Biochemist: The site on the copper chaperone CopZ poses a mixed chemical problem: an acidic helix lies beside glycine-containing loops and a patch of cysteine and histidine. How does an 87-residue minibinder cover all of that?

The target sequence is: MAQKTIMVEGMTCEHCRSAVEGALSGLEGVDSASVDLDANKVDVQYDESQVTESAMNEAIEDQGYNVSA

The starting binder is: ESRKMRLLRIARRVAKEVLKKRPGLPAYFRHPAIRLIVKEFKRNGSLSSFEEVEREVRRYVRRHGDMSFEEARDALREIFERVRREL

Co-folded model of the target and the binder:
Amino acid sequence: MAQKTIMVEGMTCEHCRSAVEGALSGLEGVDSASVDLDANKVDVQYDESQVTESAMNEAIEDQGYNVSA
Amino acid sequence: ESRKMRLLRIARRVAKEVLKKRPGLPAYFRHPAIRLIVKEFKRNGSLSSFEEVEREVRRYVRRHGDMSFEEARDALREIFERVRREL
Repeated sequence: MAQKTIMVEGMTCEHCRSAVEGALSGLEGVDSASVDLDANKVDVQYDESQVTESAMNEAIEDQGYNVSA
Repeated sequence: ESRKMRLLRIARRVAKEVLKKRPGLPAYFRHPAIRLIVKEFKRNGSLSSFEEVEREVRRYVRRHGDMSFEEARDALREIFERVRREL
């Protein structure tokens, strides 16, 4: 299990939280995802043997958000 | 650059530009707008028809209730068509 903080632009509301958390939690290998709207980030616990950081970034971007840095 | 990454880059820019001109829609609408376009692209490999996207935005607006379906549809159609032309 690894942990990563992903910075995400444009998360301003509860709809944003639901979309990002749901997209990440739907990936096999992601144990949990917790959005912090005030900090514009999501903390992800994941199994790096099952899911890549690139796949997590893609899932967020497919919801219409931009992963920064 | 993959076609999906190109799609995302164009969709982000176009959605921002189109919604800037439409103050009747909430700023957060750009995110479902982009998502629905990406979903259609993943389903068909192209953006050939707005029909399914229109049905999906109707469901979205019904669930969220804080915007006019007609305004959301018209904005999303403009985004869809511009993205299609630039892709």

Structural biologist: All the structures and binding effects we discuss are computed predictions, not measurements. The binder's first helix sets K4, L8 and R12 along the target's acidic E58, E61 and D62. Its second helix runs from Y28, against target C13 and H15, past the loops to K42, which pairs with target D62. Binder H64, on the third helix, also meets target H15. Each round mutates the best design so far, the parent.

Biochemist: What does K4L do in the first round?

Structural biologist: It ranks far worse than the parent. Binder K4 forms salt bridges with target E58 and D62, and with leucine there is no reliable bound arrangement. Leucine offers hydrocarbon but no charge, so the lost pairing is the likely cause.

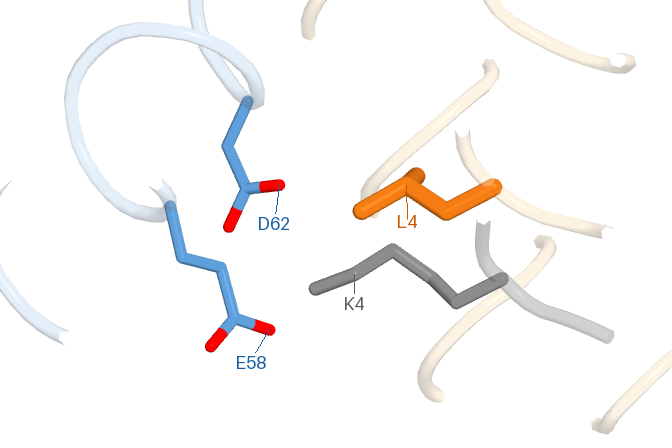
K4L beside target E58 and D62, with the old side chain gray, the new one orange and target residues blue. The close-ups each come from a single predicted structure, whose polar contacts are dashed; the text follows the consensus of the predictions, so the two can differ.

Biochemist: What about H31E with I34S, on the second helix?

Structural biologist: Predicted binding is greatly reduced. In the parent, H31 rests against target G10 and Y65, and I34 covers target G64; the variant cannot be placed with confidence. Glycines leave backbone exposed, which an acid and a small polar residue may cover poorly, but I cannot divide the blame.

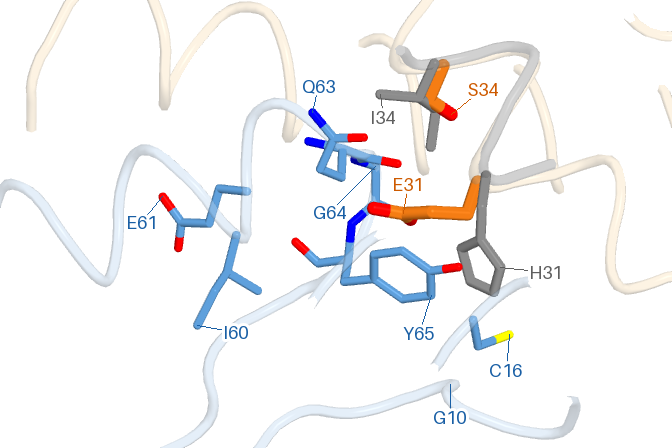
H31E and I34S overlaid on the parent's pose, near target G10, G64 and Y65.

Biochemist: How does K4E fare?

Structural biologist: It ranks much lower, and no dependable complex emerges. A negative side chain replaces the lysine that pairs with target E58 and D62, presumably turning attraction into repulsion.

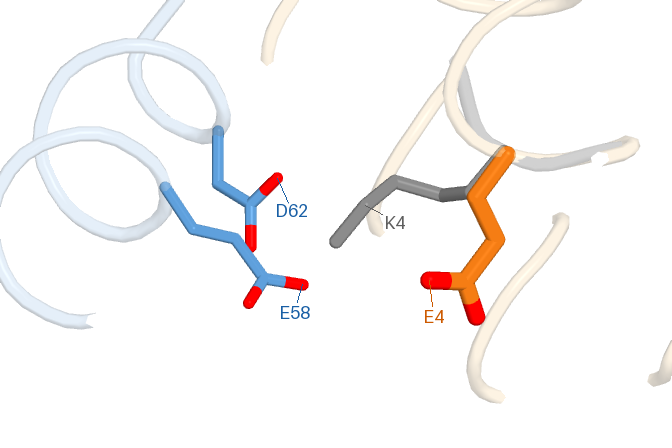
K4E overlaid on the parent's pose, beside target E58 and D62.

Biochemist: And K4E together with L8M?

Structural biologist: That also ranks far worse. Binder L8 lies against target E61, but the variant's placement is too uncertain to say what methionine does there. Since K4E is so damaging alone, we learn little about L8M.

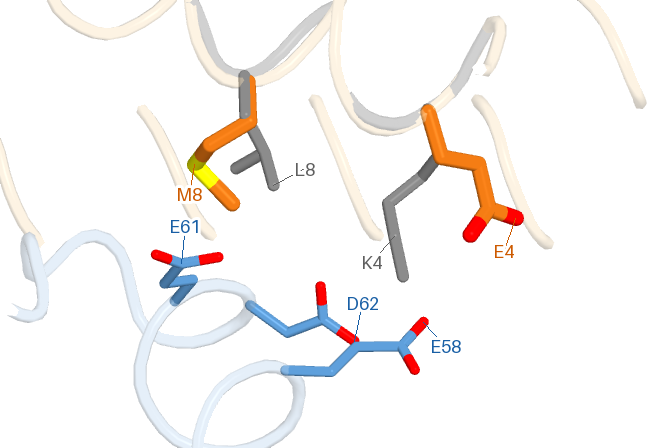
K4E and L8M overlaid on the parent's pose, with target E58, E61 and D62.

Biochemist: What happens with R12H, further along the first helix?

Structural biologist: It ranks better and becomes the parent. Arginine makes a salt bridge with target E61 and leans on N66. Histidine instead hydrogen-bonds to the target's E61 backbone and to N66, and fits against G64 and Y65. A compact polar ring seems to suit this loop. Binder M5 also takes over from K4 in packing against target E58.

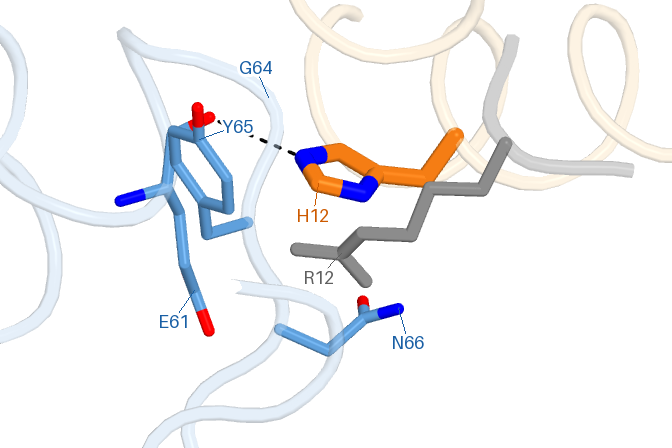
R12H among target E61, G64, Y65 and N66.

Biochemist: What comes of K4R with R35A?

Structural biologist: Predicted binding is improved, and both are carried forward. Lysine pairs with target E58 and D62; arginine pairs with E61 and D62 while lying against E58 and hydrogen-bonding to its backbone. Its broad charged group may span the acids better. On the second helix, A35 keeps the contact with target Q63, and Y28 gains contact with target C13. Binder H12 loses its hydrogen bonds and M5 its packing. Neither mutation can take the credit alone.

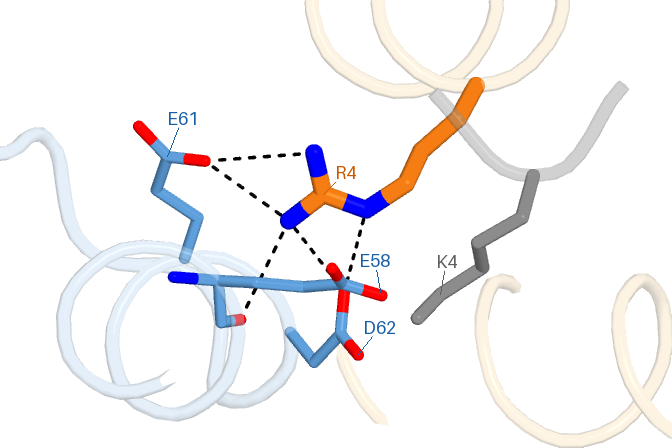
K4R beside target E58, E61 and D62.

Biochemist: And E81R, on the fourth helix?

Structural biologist: The ranking is essentially unchanged, so the parent stays. Neither side chain keeps contact with the target, which probably explains why reversing the charge matters so little.

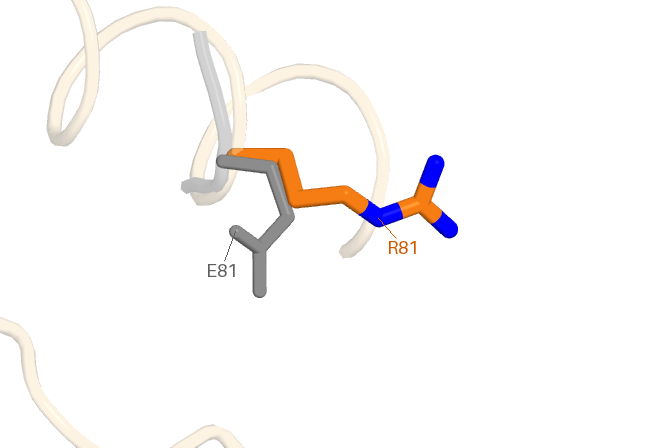
E81R, with no target residue close enough to draw.

Biochemist: How about V38I, on the second helix?

Structural biologist: It ranks higher and joins the parent. Both residues sit against target D62, and isoleucine's extra carbon may fill that space more snugly. Elsewhere, binder H12 regains packing and a hydrogen bond with target N66, while R4 loses its bond to the target's E58 backbone, so the benefit need not be purely local.

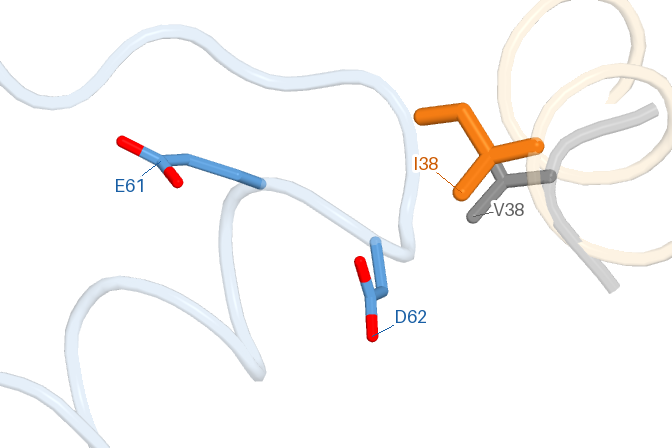
V38I beside target E61 and D62.

Biochemist: Where does R4N land?

Structural biologist: Far lower than the parent, whose R4 now forms salt bridges with target E58, E61 and D62. Asparagine only grazes E58, apparently lacking both the reach and the charge. Binder H12 also stops packing against target N66, as does binder Y28 against target C13.

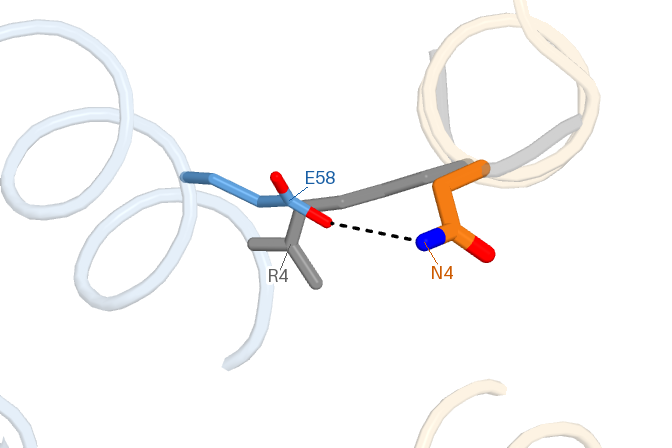
R4N near target E58, with the parent overlaid on the new pose.

Biochemist: What does Y28F do?

Structural biologist: It ranks about the same, and tyrosine is retained. Phenylalanine covers target C13 and H15 as tyrosine does, although binder H64 no longer packs against that histidine. The hydroxyl therefore looks dispensable.

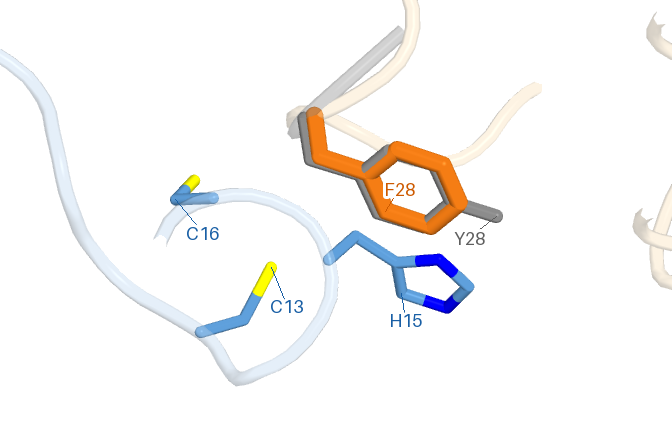
Y28F beside target C13, H15 and C16.

Biochemist: And R30L with A35L, both on the second helix?

Structural biologist: Predicted binding is sharply reduced. In the parent, R30 only brushes target G10, while A35 sits against target Q63. The variant has no trustworthy docking, and this round alone cannot say which leucine is responsible.

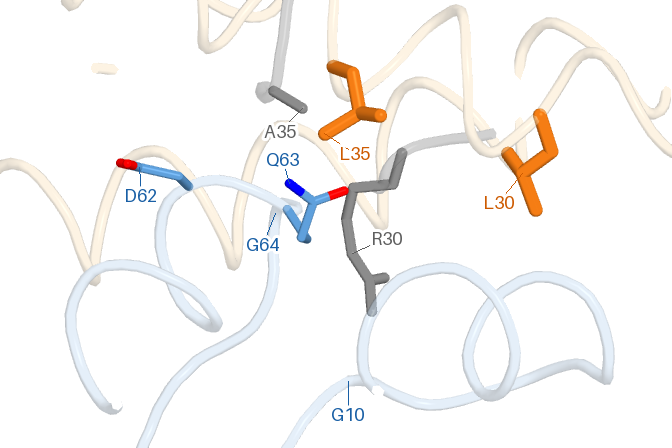
R30L and A35L with target G10, D62, Q63 and G64.

Biochemist: What about A35L by itself?

Structural biologist: It too ranks far worse, again without a reliable complex, so A35L is enough to do the damage. Size alone is a poor explanation, because earlier designs accommodate arginine against target Q63. Perhaps branched, nonpolar leucine crowds a spot where alanine fits and flexible arginine can bend toward water.

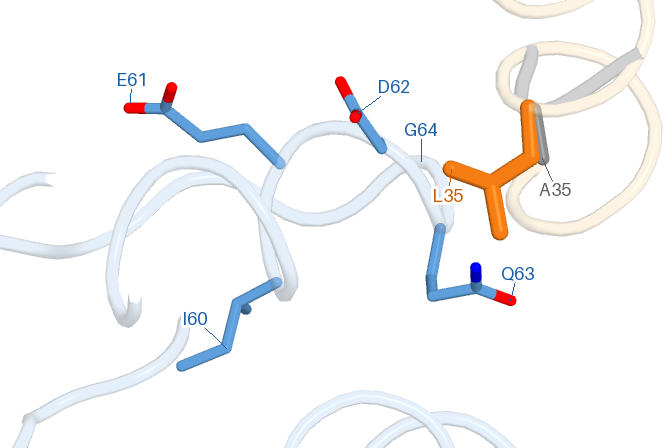
A35L overlaid on the parent's pose, near target D62, Q63 and G64.

Biochemist: How does R4H compare with the parent?

Structural biologist: It ranks much lower. Histidine still touches target E58 and hydrogen-bonds to E58 and D62, but arginine's salt bridges are gone. A shorter, mostly neutral ring seems a poor substitute. Other contacts shift too: binder L8 reaches target D62, while binder H31 loses a hydrogen bond to the target's G64 backbone.

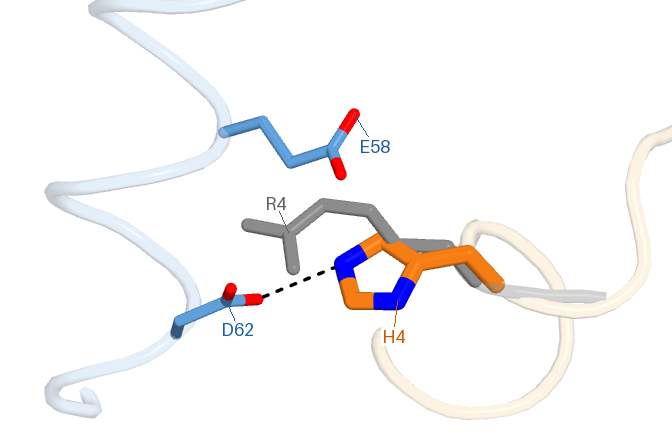
R4H near target E58 and D62, with the parent overlaid on the new pose.

Biochemist: What is the effect of R84K?

Structural biologist: Predicted binding is about the same, and the mutation is not kept. This fourth-helix position has no persistent target contact with either residue. Binder R4 picks up a hydrogen bond to the target's E58 backbone, to no evident benefit.

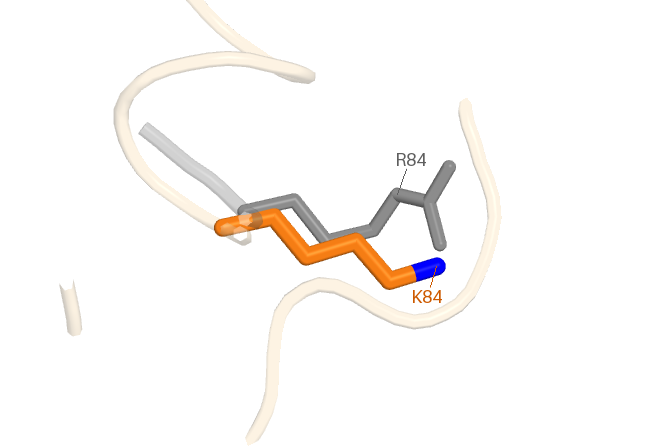
R84K, with no target residue near enough to show.

Biochemist: And P32R, on the second helix?

Structural biologist: It ranks roughly level, so proline stays. Both residues merely skim target Q63. An added positive charge apparently offers little when it finds no acid to pair with.

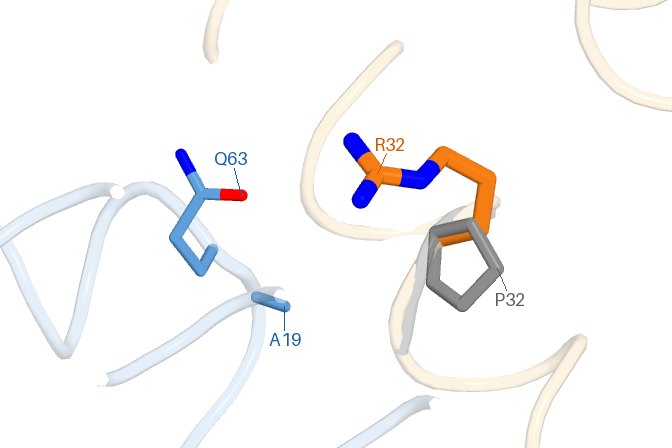
P32R near target A19 and Q63.

Biochemist: What happens with Y28R and I38H together?

Structural biologist: The pair ranks far worse, with no convincing bound position. It removes the ring against target C13 and H15 and the aliphatic contact with target D62. More polar replacements could disturb either patch, and their effects cannot be separated.

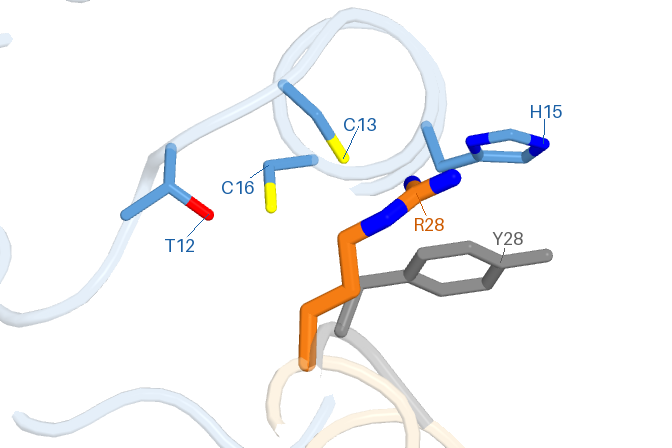
Y28R overlaid on the parent's pose, beside target T12, C13, H15 and C16.

Biochemist: How does R4Q do?

Structural biologist: Predicted binding is greatly reduced. Glutamine hydrogen-bonds to target E58 but replaces none of the salt bridges to E58, E61 and D62. Being longer than asparagine does not rescue it, which again points to positive charge.

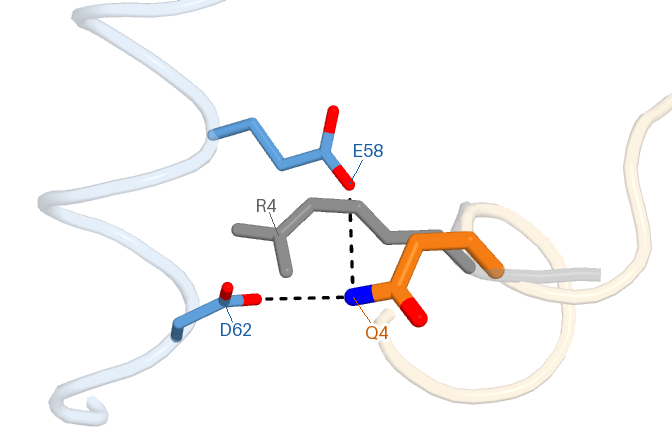
R4Q near target E58 and D62, with the parent overlaid on the new pose.

Biochemist: What about Y28L?

Structural biologist: It ranks lower. Leucine keeps the contact with target C13 but loses the one with H15. Since phenylalanine preserves both and holds its rank, a flat aromatic ring probably spans this patch better.

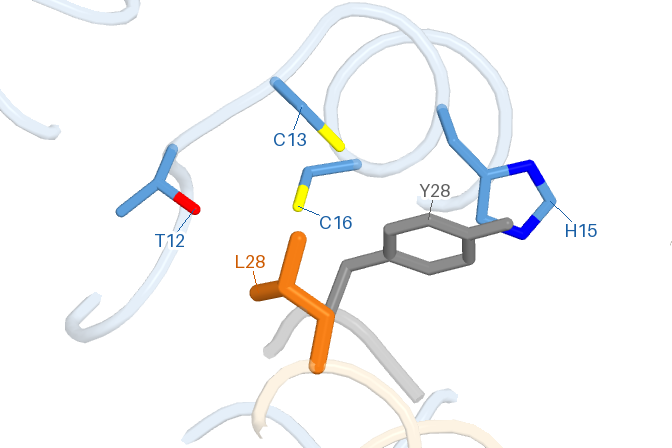
Y28L beside target T12, C13, H15 and C16.

Biochemist: And H31L?

Structural biologist: That ranks far worse. The parent's H31 hydrogen-bonds to the backbone of target G10 and G64 and nestles against G10 and Y65. With leucine, no complex is confidently predicted. It cannot make those bonds and may leave polar backbone groups covered without a partner.

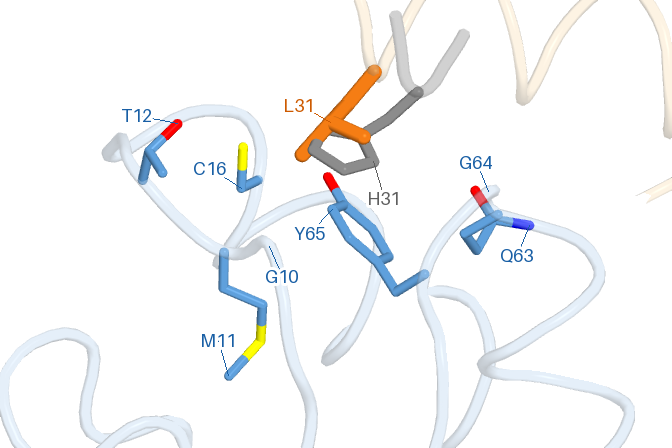
H31L among target G10, M11, G64 and Y65.

Biochemist: Which design comes out best overall?

Structural biologist: The one carrying K4R, R12H, R35A and V38I. It ranks far better than the start, and its interface is predicted with confidence.

Its sequence is: ESRRMRLLRIAHRVAKEVLKKRPGLPAYFRHPAIALIIKEFKRNGSLSSFEEVEREVRRYVRRHGDMSFEEARDALREIFERVRREL

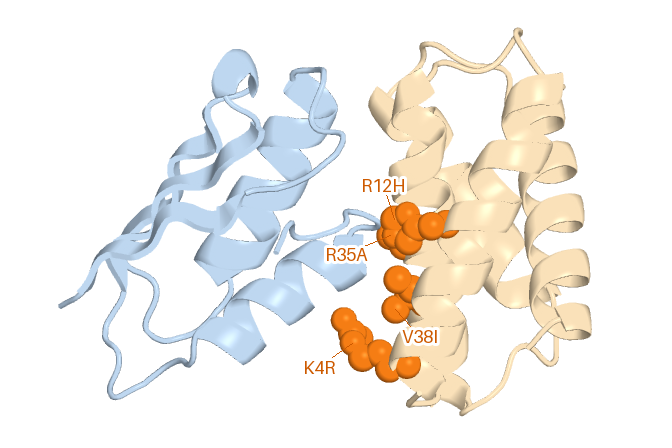
The whole final complex, with the target pale blue, the binder pale orange and side chains that differ from the start as orange spheres.

Biochemist: So what does this target want from a binder?

Structural biologist: At the acidic helix, the predictions favor a long, positive side chain at binder position 4, with arginine reaching target E58, E61 and D62. Binder K42 adds salt bridges and L8 adds packing, though neither is tested alone. Isoleucine is preferred to valine at binder position 38, and alanine is accommodated at 35.

At the loops, they favor compact rings that can hydrogen-bond: binder H12 against target Y65 and N66, and binder H31 at the backbone of target G10 and G64, with binder I34 packed alongside. Over target C13 and H15, they favor an aromatic residue at binder position 28, either tyrosine or phenylalanine.

The binder changes to avoid, on these predictions, are neutral or acidic residues at position 4, leucine at 31 or 35 and, less severely, leucine at 28. The mutations at 32, 81 and 84, on the rim or away from the target, make little difference.